Mutating a nanobody against a STAS domain protein

The starting design is a nanobody that lays its CDR3 loop along a strand of its target, a STAS domain-containing protein from an unclassified Amycolatopsis. All structures and binding effects here are computed, not measured.

Target: MPSHENASAGSSADDSLVVARRHIDGVTVLTVTGEVDLLTVADFTAALGSVPPGPLALDLTGVTFLDSSGINAILRASGKVEAAGDRLLVIADIADETDTVGRPLRLSGADELLTFAPSVTAALARLR

Starting nanobody: QVQLVESGGGLVQAGGSLTLSCVASGRISNIRAMGWFRQAPGKEREFVAAIFLADGITNYADSVKGRFTISRDDAKNTVYLQMNSLKPEETAVYYCAAKVLNIEGDTLRLTTYWGQGTQVTVSS

In silico complex, binder last:
């Protein structure tokens, strides 16, 4: 759903999902912005699958919606990274009862299967 | 650079049917999914139905399952929404949406383009 629309030649547009990849100190950092749901999860999953081997920081602080399909994608990515002998840390506010990401993770029980950091900086300190 | 034009809206009695159409034009090769959202006065825009163009898989909001059907005609770059057994609470502006994938370097960006909408009014 657009939260802001620009007048244009017959249509308007907004980003529904952005995944940016950076490599910092031997750690891959994926920064995710927007919605992770049935309509975007295939491309989200492809982005997770493109990550080279090694430790992964998954920054979900910019996510505005997360449903069960997205949670399953995160859990599968976590399992793959750990099976390769690396670690995945999720950046999200798991303690905030109203957090857009933390709340669905807790309600699904997925938080019990994931490791969290409060920031990218904290995640990098633990993963390098 | 995707343009979407909806048509087929109008006034219909409760229990009646309508078919909406949405024609996509412009740079359409990277469209991953097309679908419909609706917005009633004073409410937020809500998802109605979508179809994924690569495999034809469809998704529906629970409130419309069994009554609405989304389909497409690839030759015409058109998606359709068949709406049956319409209810007065389904009165809304119906928007066509297309999700377009762009990959630039190490950034994946999925952008939603919106049509201008078509009014559907269901009288009680």
């Amino acid at each position: 759903m657009p939260s802001h629309e620009n007048a244009s030649a017959g249509s308007s547009a907004d980003d529904s999902l952005v995944v940016a990849r950076r490599h910092i100190d031997g750690v891959t950092v994926l920064t995710v912005t927007g919605e992770v749901d049935l309509l975007t999860v295939a491309d989200f999953t492809a982005a997770l699958g493109s990550v080279p081997p090694g430790p992964l920081a998954l920054d979900l602080t910019g996510v505005t919606f997360l449903d069960s399909s997205g949670i399953n994608a995160i859990l599968r990515a976590s399992g793959k990274v750990e099976a390769a002998g690396d670690r995945l840390l999720v950046i999200a506010d798991i303690a905030d009862e109203t957090d857009t990401v933390g709340r669905p993770l807790r309600l699904s029980g997925a938080d019990e299967l994931l490791t969290f950091a409060p920031s990218v900086t904290a995640a990098l300190a633990r993963l390098r | 650079q995707v343009q979407l034009v909806e048509s087929g809206g109008g006034l219909v009695q409760a229990g009646g049917s309508l078919t909406l159409s949405c024609v996509a034009s412009g740079r359409i090769s990277n469209i991953r999914a097309m679908g419909w959202f609706r917005q009633a006065p004073g409410k937020e825009r809500e998802f109605v139905a979508a179809i994924f163009l690569a495999d034809g898989i469809t998704n529906y909001a629970d409130s419309v399952k069994g009554r609405f059907t989304i389909s497409r005609d690839d030759a015409k770059n058109t998606v359709y929404l068949q709406m049956n057994s319409l209810k007065p609470e389904e009165t809304a502006v119906y928007y066509c949406a297309a999700k377009v994938l762009n990959i630039e370097g190490d950034t994946l960006r999925l952008t939603t383009y919106w049509g201008q909408g078509t009014q559907v009014t269901v009288s009680s």

Numbering is sequential along each chain, not by an antibody scheme. CDR3 pairs backbone to backbone with the target between Asp14 and Arg21, while nanobody side chains reach a neighboring loop and helix at target Leu39, Thr40 and Asp43. Every mutation is in the nanobody, and the starting design is the current lead at the outset.

1. Is binding lower or higher after mutating arginine 32 to asparagine and tyrosine 113 to methionine? Arg32 in CDR1 forms a salt bridge with target Asp43, and Tyr113 in CDR3 rests against target Ala13. Prediction: Much lower. No reliable pose emerges, so either contact could be responsible.

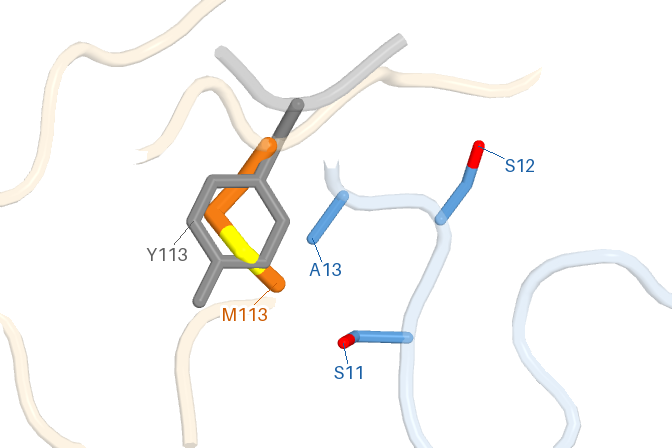
Tyrosine 113 to methionine near target Ser11, Ser12 and Ala13, with the old side chain gray, the new orange and the target blue. Each close-up shows one of several predicted models, with close polar atoms joined by dashes; the description keeps to bonds found in a majority of the models.

2. Does a variant with leucine 108 to arginine and leucine 110 to phenylalanine retain, exceed or fall short of the current lead's binding? Both CDR3 leucines pair with the target strand, and they touch target Asp43 and Thr40, respectively. Prediction: It falls far short. Its placement is uncertain; larger side chains may not fit between strand and helix.

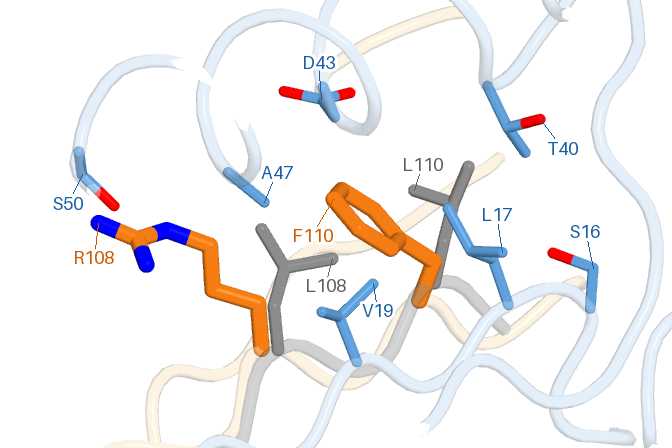
Leucine 108 to arginine and leucine 110 to phenylalanine near target Leu17, Val19, Thr40 and Asp43.

3. Would leucine 101 to glycine and arginine 109 to lysine, both in CDR3, improve the current lead? Leu101 grazes target Asp43, while Arg109 lies against target Val18 and salt-bridges target Asp15. Prediction: No, a large setback. The complex cannot be modelled reliably. Glycine may loosen the loop, or lysine may replace arginine poorly.

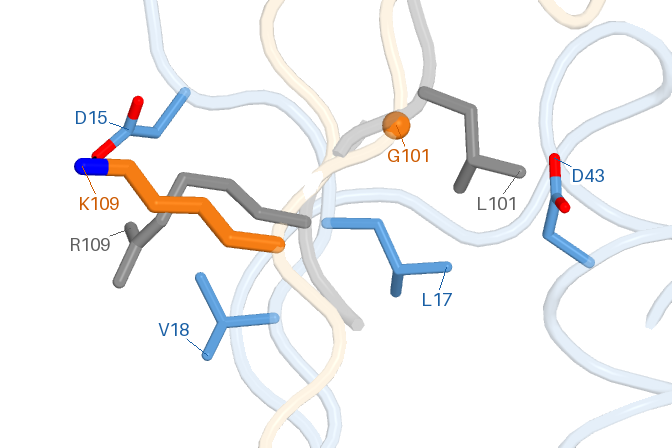
Leucine 101 to glycine and arginine 109 to lysine near target Asp15, Val18 and Asp43.

4. Could phenylalanine 52 to valine and arginine 109 to asparagine give a tighter hold? Phe52 in CDR2 contacts target Leu39, and Arg109 contacts target Asp15 and Val18. Prediction: No, a far looser hold. There is no dependable pose, but losing the charge opposite Asp15 is a plausible cost.

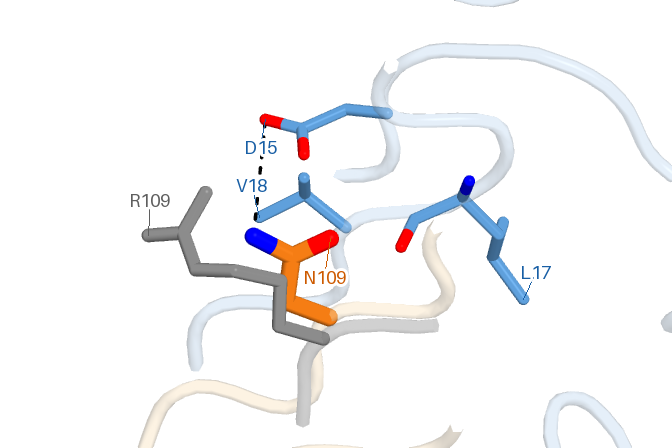
Arginine 109 to asparagine near target Asp15, Leu17 and Val18.

5. What do isoleucine 57 to serine and threonine 107 to valine do to affinity? Ile57 in CDR2 has no consistent target contact, and Thr107 in CDR3 brushes target Val18, Val19 and Ala20. Prediction: They raise it, and both are carried forward. Ser57 stays uninvolved, while Val107 settles against Ala20. Trading a hydroxyl for a methyl probably suits this nonpolar patch, though the mutations are not tested separately.

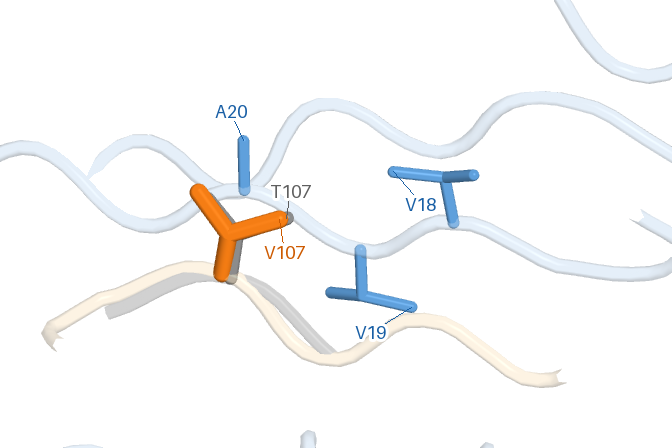
Threonine 107 to valine near target Val18, Val19 and Ala20.

6. In which direction do arginine 32 to lysine and aspartate 106 to tyrosine push binding? Arg32 salt-bridges target Asp43, and Asp106 in CDR3 does the same with target Arg21. Prediction: Downward. Lys32 keeps its bridge. Tyr106 keeps the backbone bond and packing with Arg21 but loses the charge pairing, a likely cost. Nanobody Phe47 also leaves target Leu39.

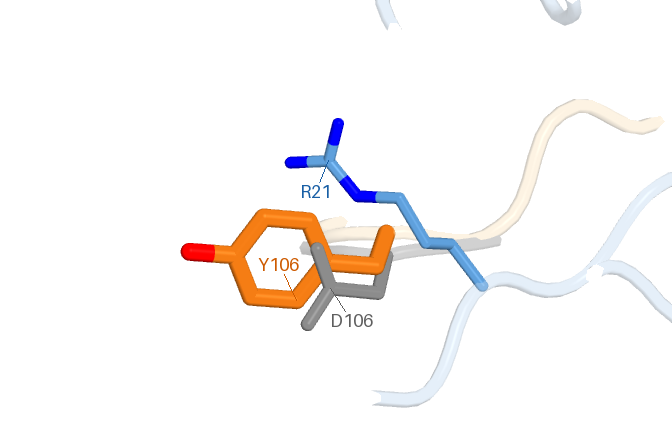
Aspartate 106 to tyrosine beside target Arg21.

7. Is binding lower or higher after leucine 101 to proline and threonine 111 to serine? Leu101 now rests on target Asp43, and Thr111 in CDR3 hydrogen-bonds to target Asp15. Prediction: Much lower. Ser111 keeps that bond, but Pro101 hardly reaches Asp43, and nanobody Leu110 loses its packing with target Leu17. Proline may distort the loop.

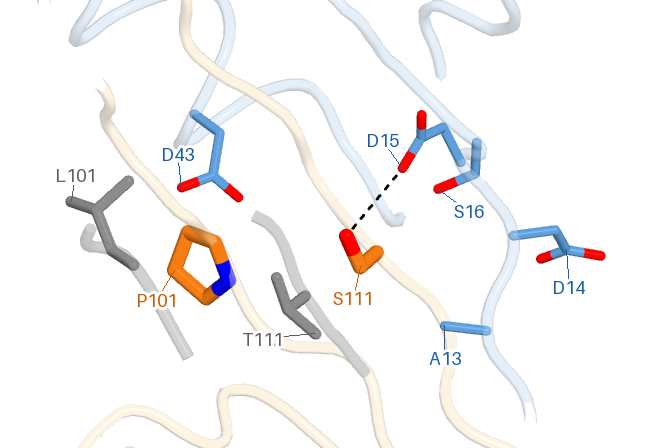
Leucine 101 to proline and threonine 111 to serine near target Asp15 and Asp43.

8. Does a variant with arginine 32 to asparagine and tyrosine 113 to asparagine retain, exceed or fall short of the current lead's binding? The old residues meet target Asp43 and Ala13, respectively. Prediction: It falls far short. Asn32 offers a hydrogen bond in place of the salt bridge, and Asn113 only skims target Ser12 and Ala13. New packing by nanobody Leu110 and Thr111 apparently cannot compensate.

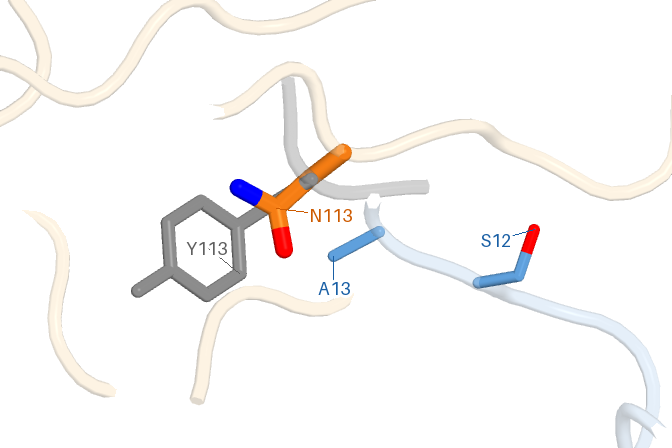
Tyrosine 113 to asparagine near target Ser12 and Ala13.

9. Would asparagine 59 to isoleucine and leucine 110 to alanine improve the current lead? Asn59 in CDR2 touches target Leu38, and Leu110 nestles against target Leu17 and Thr40. Prediction: No, a setback. Ile59 still meets Leu38. Ala110 keeps its backbone bonds but loses the packing, probably leaving a gap, and nanobody Phe52 and Lys99 slip off target Leu39.

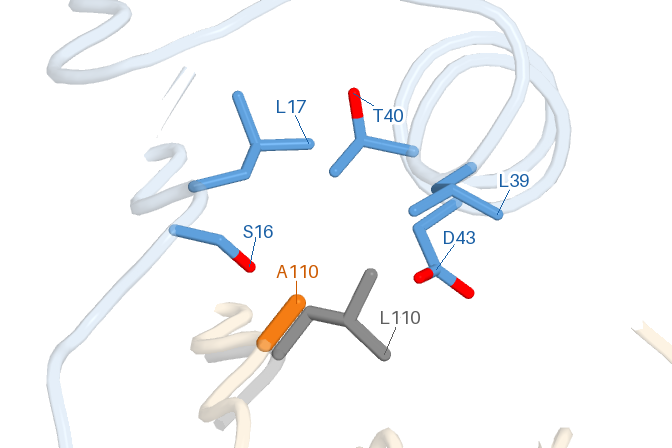
Leucine 110 to alanine near target Ser16, Leu17 and Thr40.

10. Could leucine 108 to isoleucine and threonine 111 to lysine tighten the hold? Leu108 bonds to the backbone of target Val19 and touches target Ala47; Thr111 hydrogen-bonds to target Asp15. Prediction: No, it loosens greatly. Ile108 keeps its contacts, while Lys111 merely leans on Asp15. Nanobody Phe47, Lys99 and Leu110 also lose contacts, suggesting a wider disturbance.

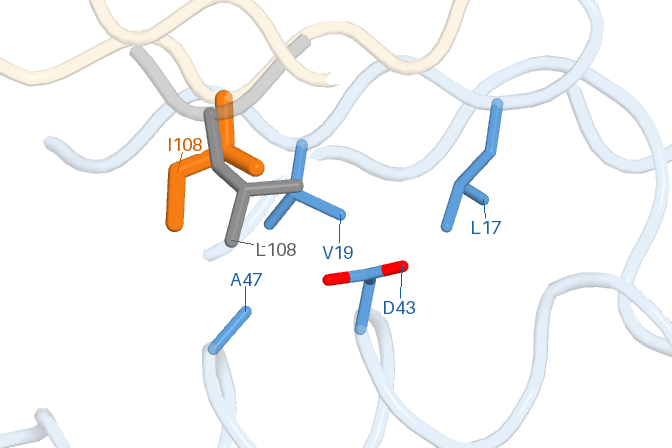
Leucine 108 to isoleucine near target Val19, Asp43 and Ala47.

11. What do threonine 111 to valine and threonine 112 to serine do to affinity? Thr111 hydrogen-bonds to target Asp15, and Thr112 pairs with the backbone of target Asp14. Prediction: They leave it about the same, and neither is kept. Ser112 preserves the pairing, while Val111 loses its bond, which therefore seems dispensable here. Nanobody Trp114 loses its bond to Asp14, and nanobody Leu108 gains contact with target Asp43.

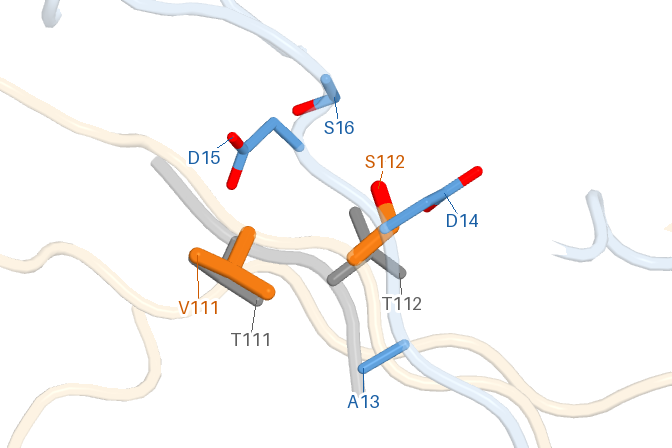
Threonine 111 to valine and threonine 112 to serine near target Asp14 and Asp15.

12. In which direction do phenylalanine 52 to tryptophan and leucine 110 to phenylalanine push binding? Phe52 touches target Leu39, and Leu110 sits against target Leu17 and Thr40. Prediction: Sharply downward. As in variant 2, which also has Phe110, no trustworthy pose appears. The ring may be too bulky there, although Trp52 could contribute.

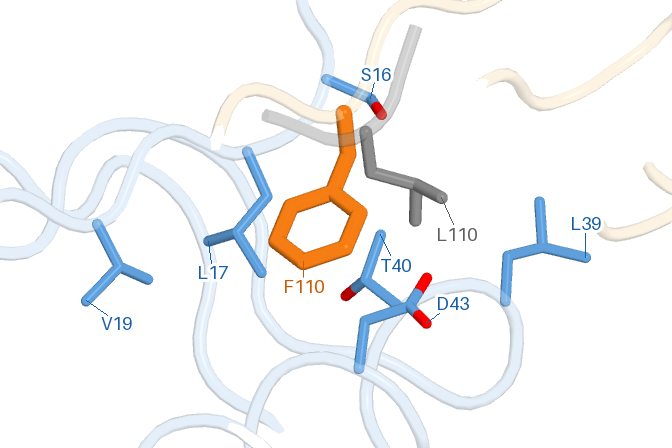
Leucine 110 to phenylalanine near target Leu17, Thr40 and Asp43.

13. Is binding lower or higher after leucine 101 to valine and threonine 112 to proline? Leu101 contacts target Asp43, and Thr112 pairs with target Asp14. Prediction: Much lower. Val101 scarcely reaches Asp43. Pro112, lacking an amide hydrogen, loses the backbone bond and rests on target Asp15. Nanobody Tyr113 and Trp114 lose contacts too, as though this end of the pairing peels away.

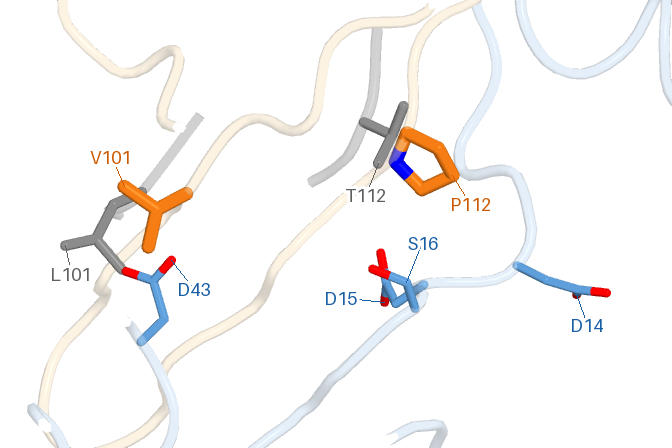
Leucine 101 to valine and threonine 112 to proline near target Asp14, Asp15 and Asp43.

14. Does a variant with phenylalanine 52 to isoleucine and glutamate 104 to threonine retain, exceed or fall short of the current lead's binding? Phe52 contacts target Leu39; Glu104 in CDR3 has no lasting target contact. Prediction: It exceeds it, and both mutations are kept. Ile52 only brushes target Leu38 and Leu39, and Thr104 stays clear. Nanobody Ala50 and Leu108 gain packing with target Leu39 and Asp43, respectively, while nanobody Leu110 loses it with target Leu17. These contacts do not clearly explain the gain.

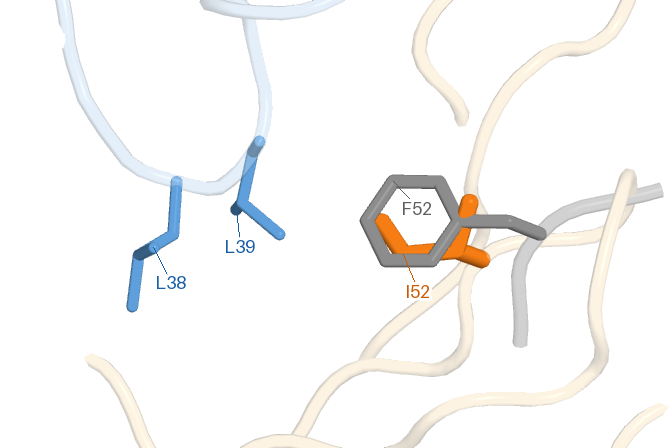
Phenylalanine 52 to isoleucine near target Leu38 and Leu39.

15. Would leucine 101 to valine and threonine 112 to glutamate improve the current lead? The old residues meet target Asp43 and Asp14, respectively. Prediction: No, a large setback. Val101 again has little contact with Asp43, and nanobody Lys99 lets go of target Ser16 and Thr40. Glu112 keeps the backbone bond, but its charge may be unwelcome beside the target's aspartates.

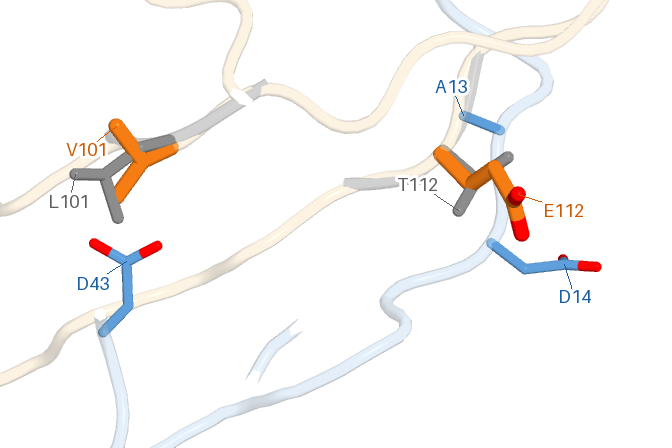
Leucine 101 to valine and threonine 112 to glutamate near target Asp14 and Asp43, with the old nanobody overlaid on the new pose.

16. Could leucine 53 to isoleucine and lysine 99 to leucine give a tighter hold? Leu53 in CDR2 makes no stable target contact. Lys99 in CDR3 hydrogen-bonds to target Ser16 and touches target Leu39 and Thr40. Prediction: Yes, a tighter hold, and both are kept. Ile53 stays off the target, and Leu99 lies against Leu39. Nanobody Thr112 now bonds to Ser16, while nanobody Leu110 loses a bond there but gains packing with target Leu17 and Asp43. An uncharged side chain may suit Leu39 better.

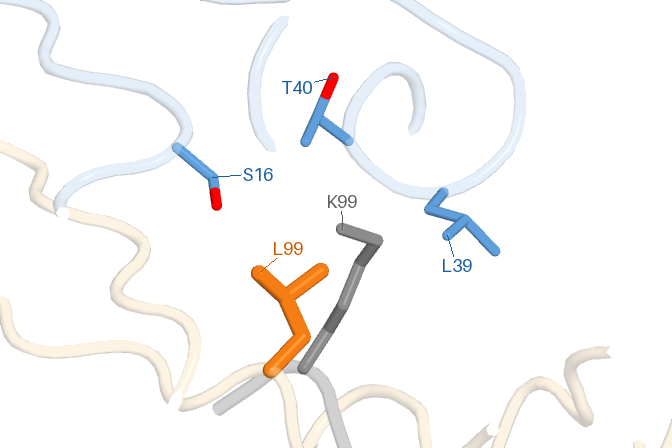
Lysine 99 to leucine near target Ser16, Leu39 and Thr40.

17. What do aspartate 106 to tyrosine and valine 107 to arginine do to affinity? Asp106 salt-bridges target Arg21, and Val107 touches target Ala20. Prediction: They reduce it. Tyr106 again keeps the backbone bond without the bridge, and Arg107 lies on target Val18 instead of Ala20. Either loss could matter.

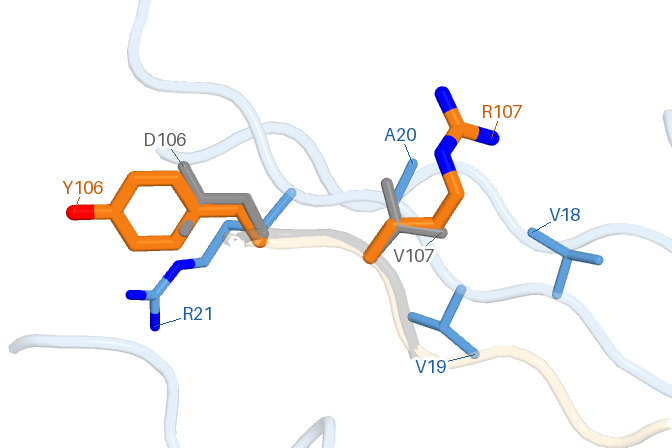
Aspartate 106 to tyrosine and valine 107 to arginine near target Val18, Ala20 and Arg21.

The best design overall is variant 16, predicted to bind far better than the start. It carries Ile52, Ile53, Ser57, Leu99, Thr104 and Val107.

Final nanobody: QVQLVESGGGLVQAGGSLTLSCVASGRISNIRAMGWFRQAPGKEREFVAAIIIADGSTNYADSVKGRFTISRDDAKNTVYLQMNSLKPEETAVYYCAALVLNITGDVLRLTTYWGQGTQVTVSS

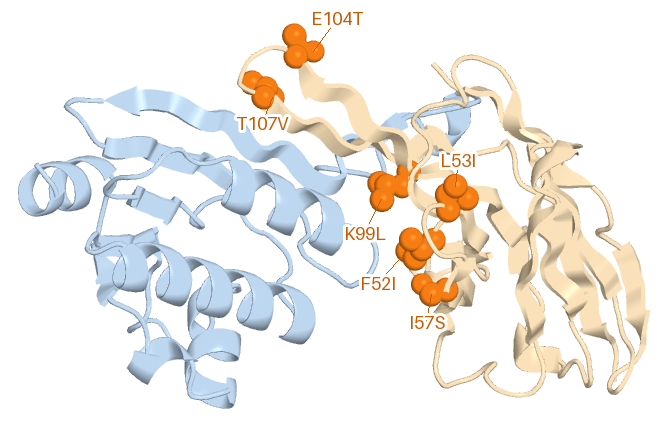
The final complex, with the target pale blue, the nanobody pale orange and the mutated side chains as orange spheres.

What does this target want from a binder? The predictions favor a strand partner, with nanobody positions 106, 108, 110, 112 and 114 bonded to the target's backbone. They favor complementary charges around it: nanobody Arg32, Asp106 and Arg109 opposite target Asp43, Arg21 and Asp15, respectively. Medium-sized nonpolar side chains suit the packing, with leucines at nanobody positions 99, 101, 108 and 110, Ile52 by target Leu39 and Val107 on target Ala20, while the ring of nanobody Tyr113 covers target Ala13.

The predictions disfavor variants that remove those charges, shorten nanobody Leu101, replace Tyr113, or place phenylalanine or alanine at 110, lysine at 111, or proline or glutamate at 112. Because the mutations come in pairs, each single-position preference remains an inference.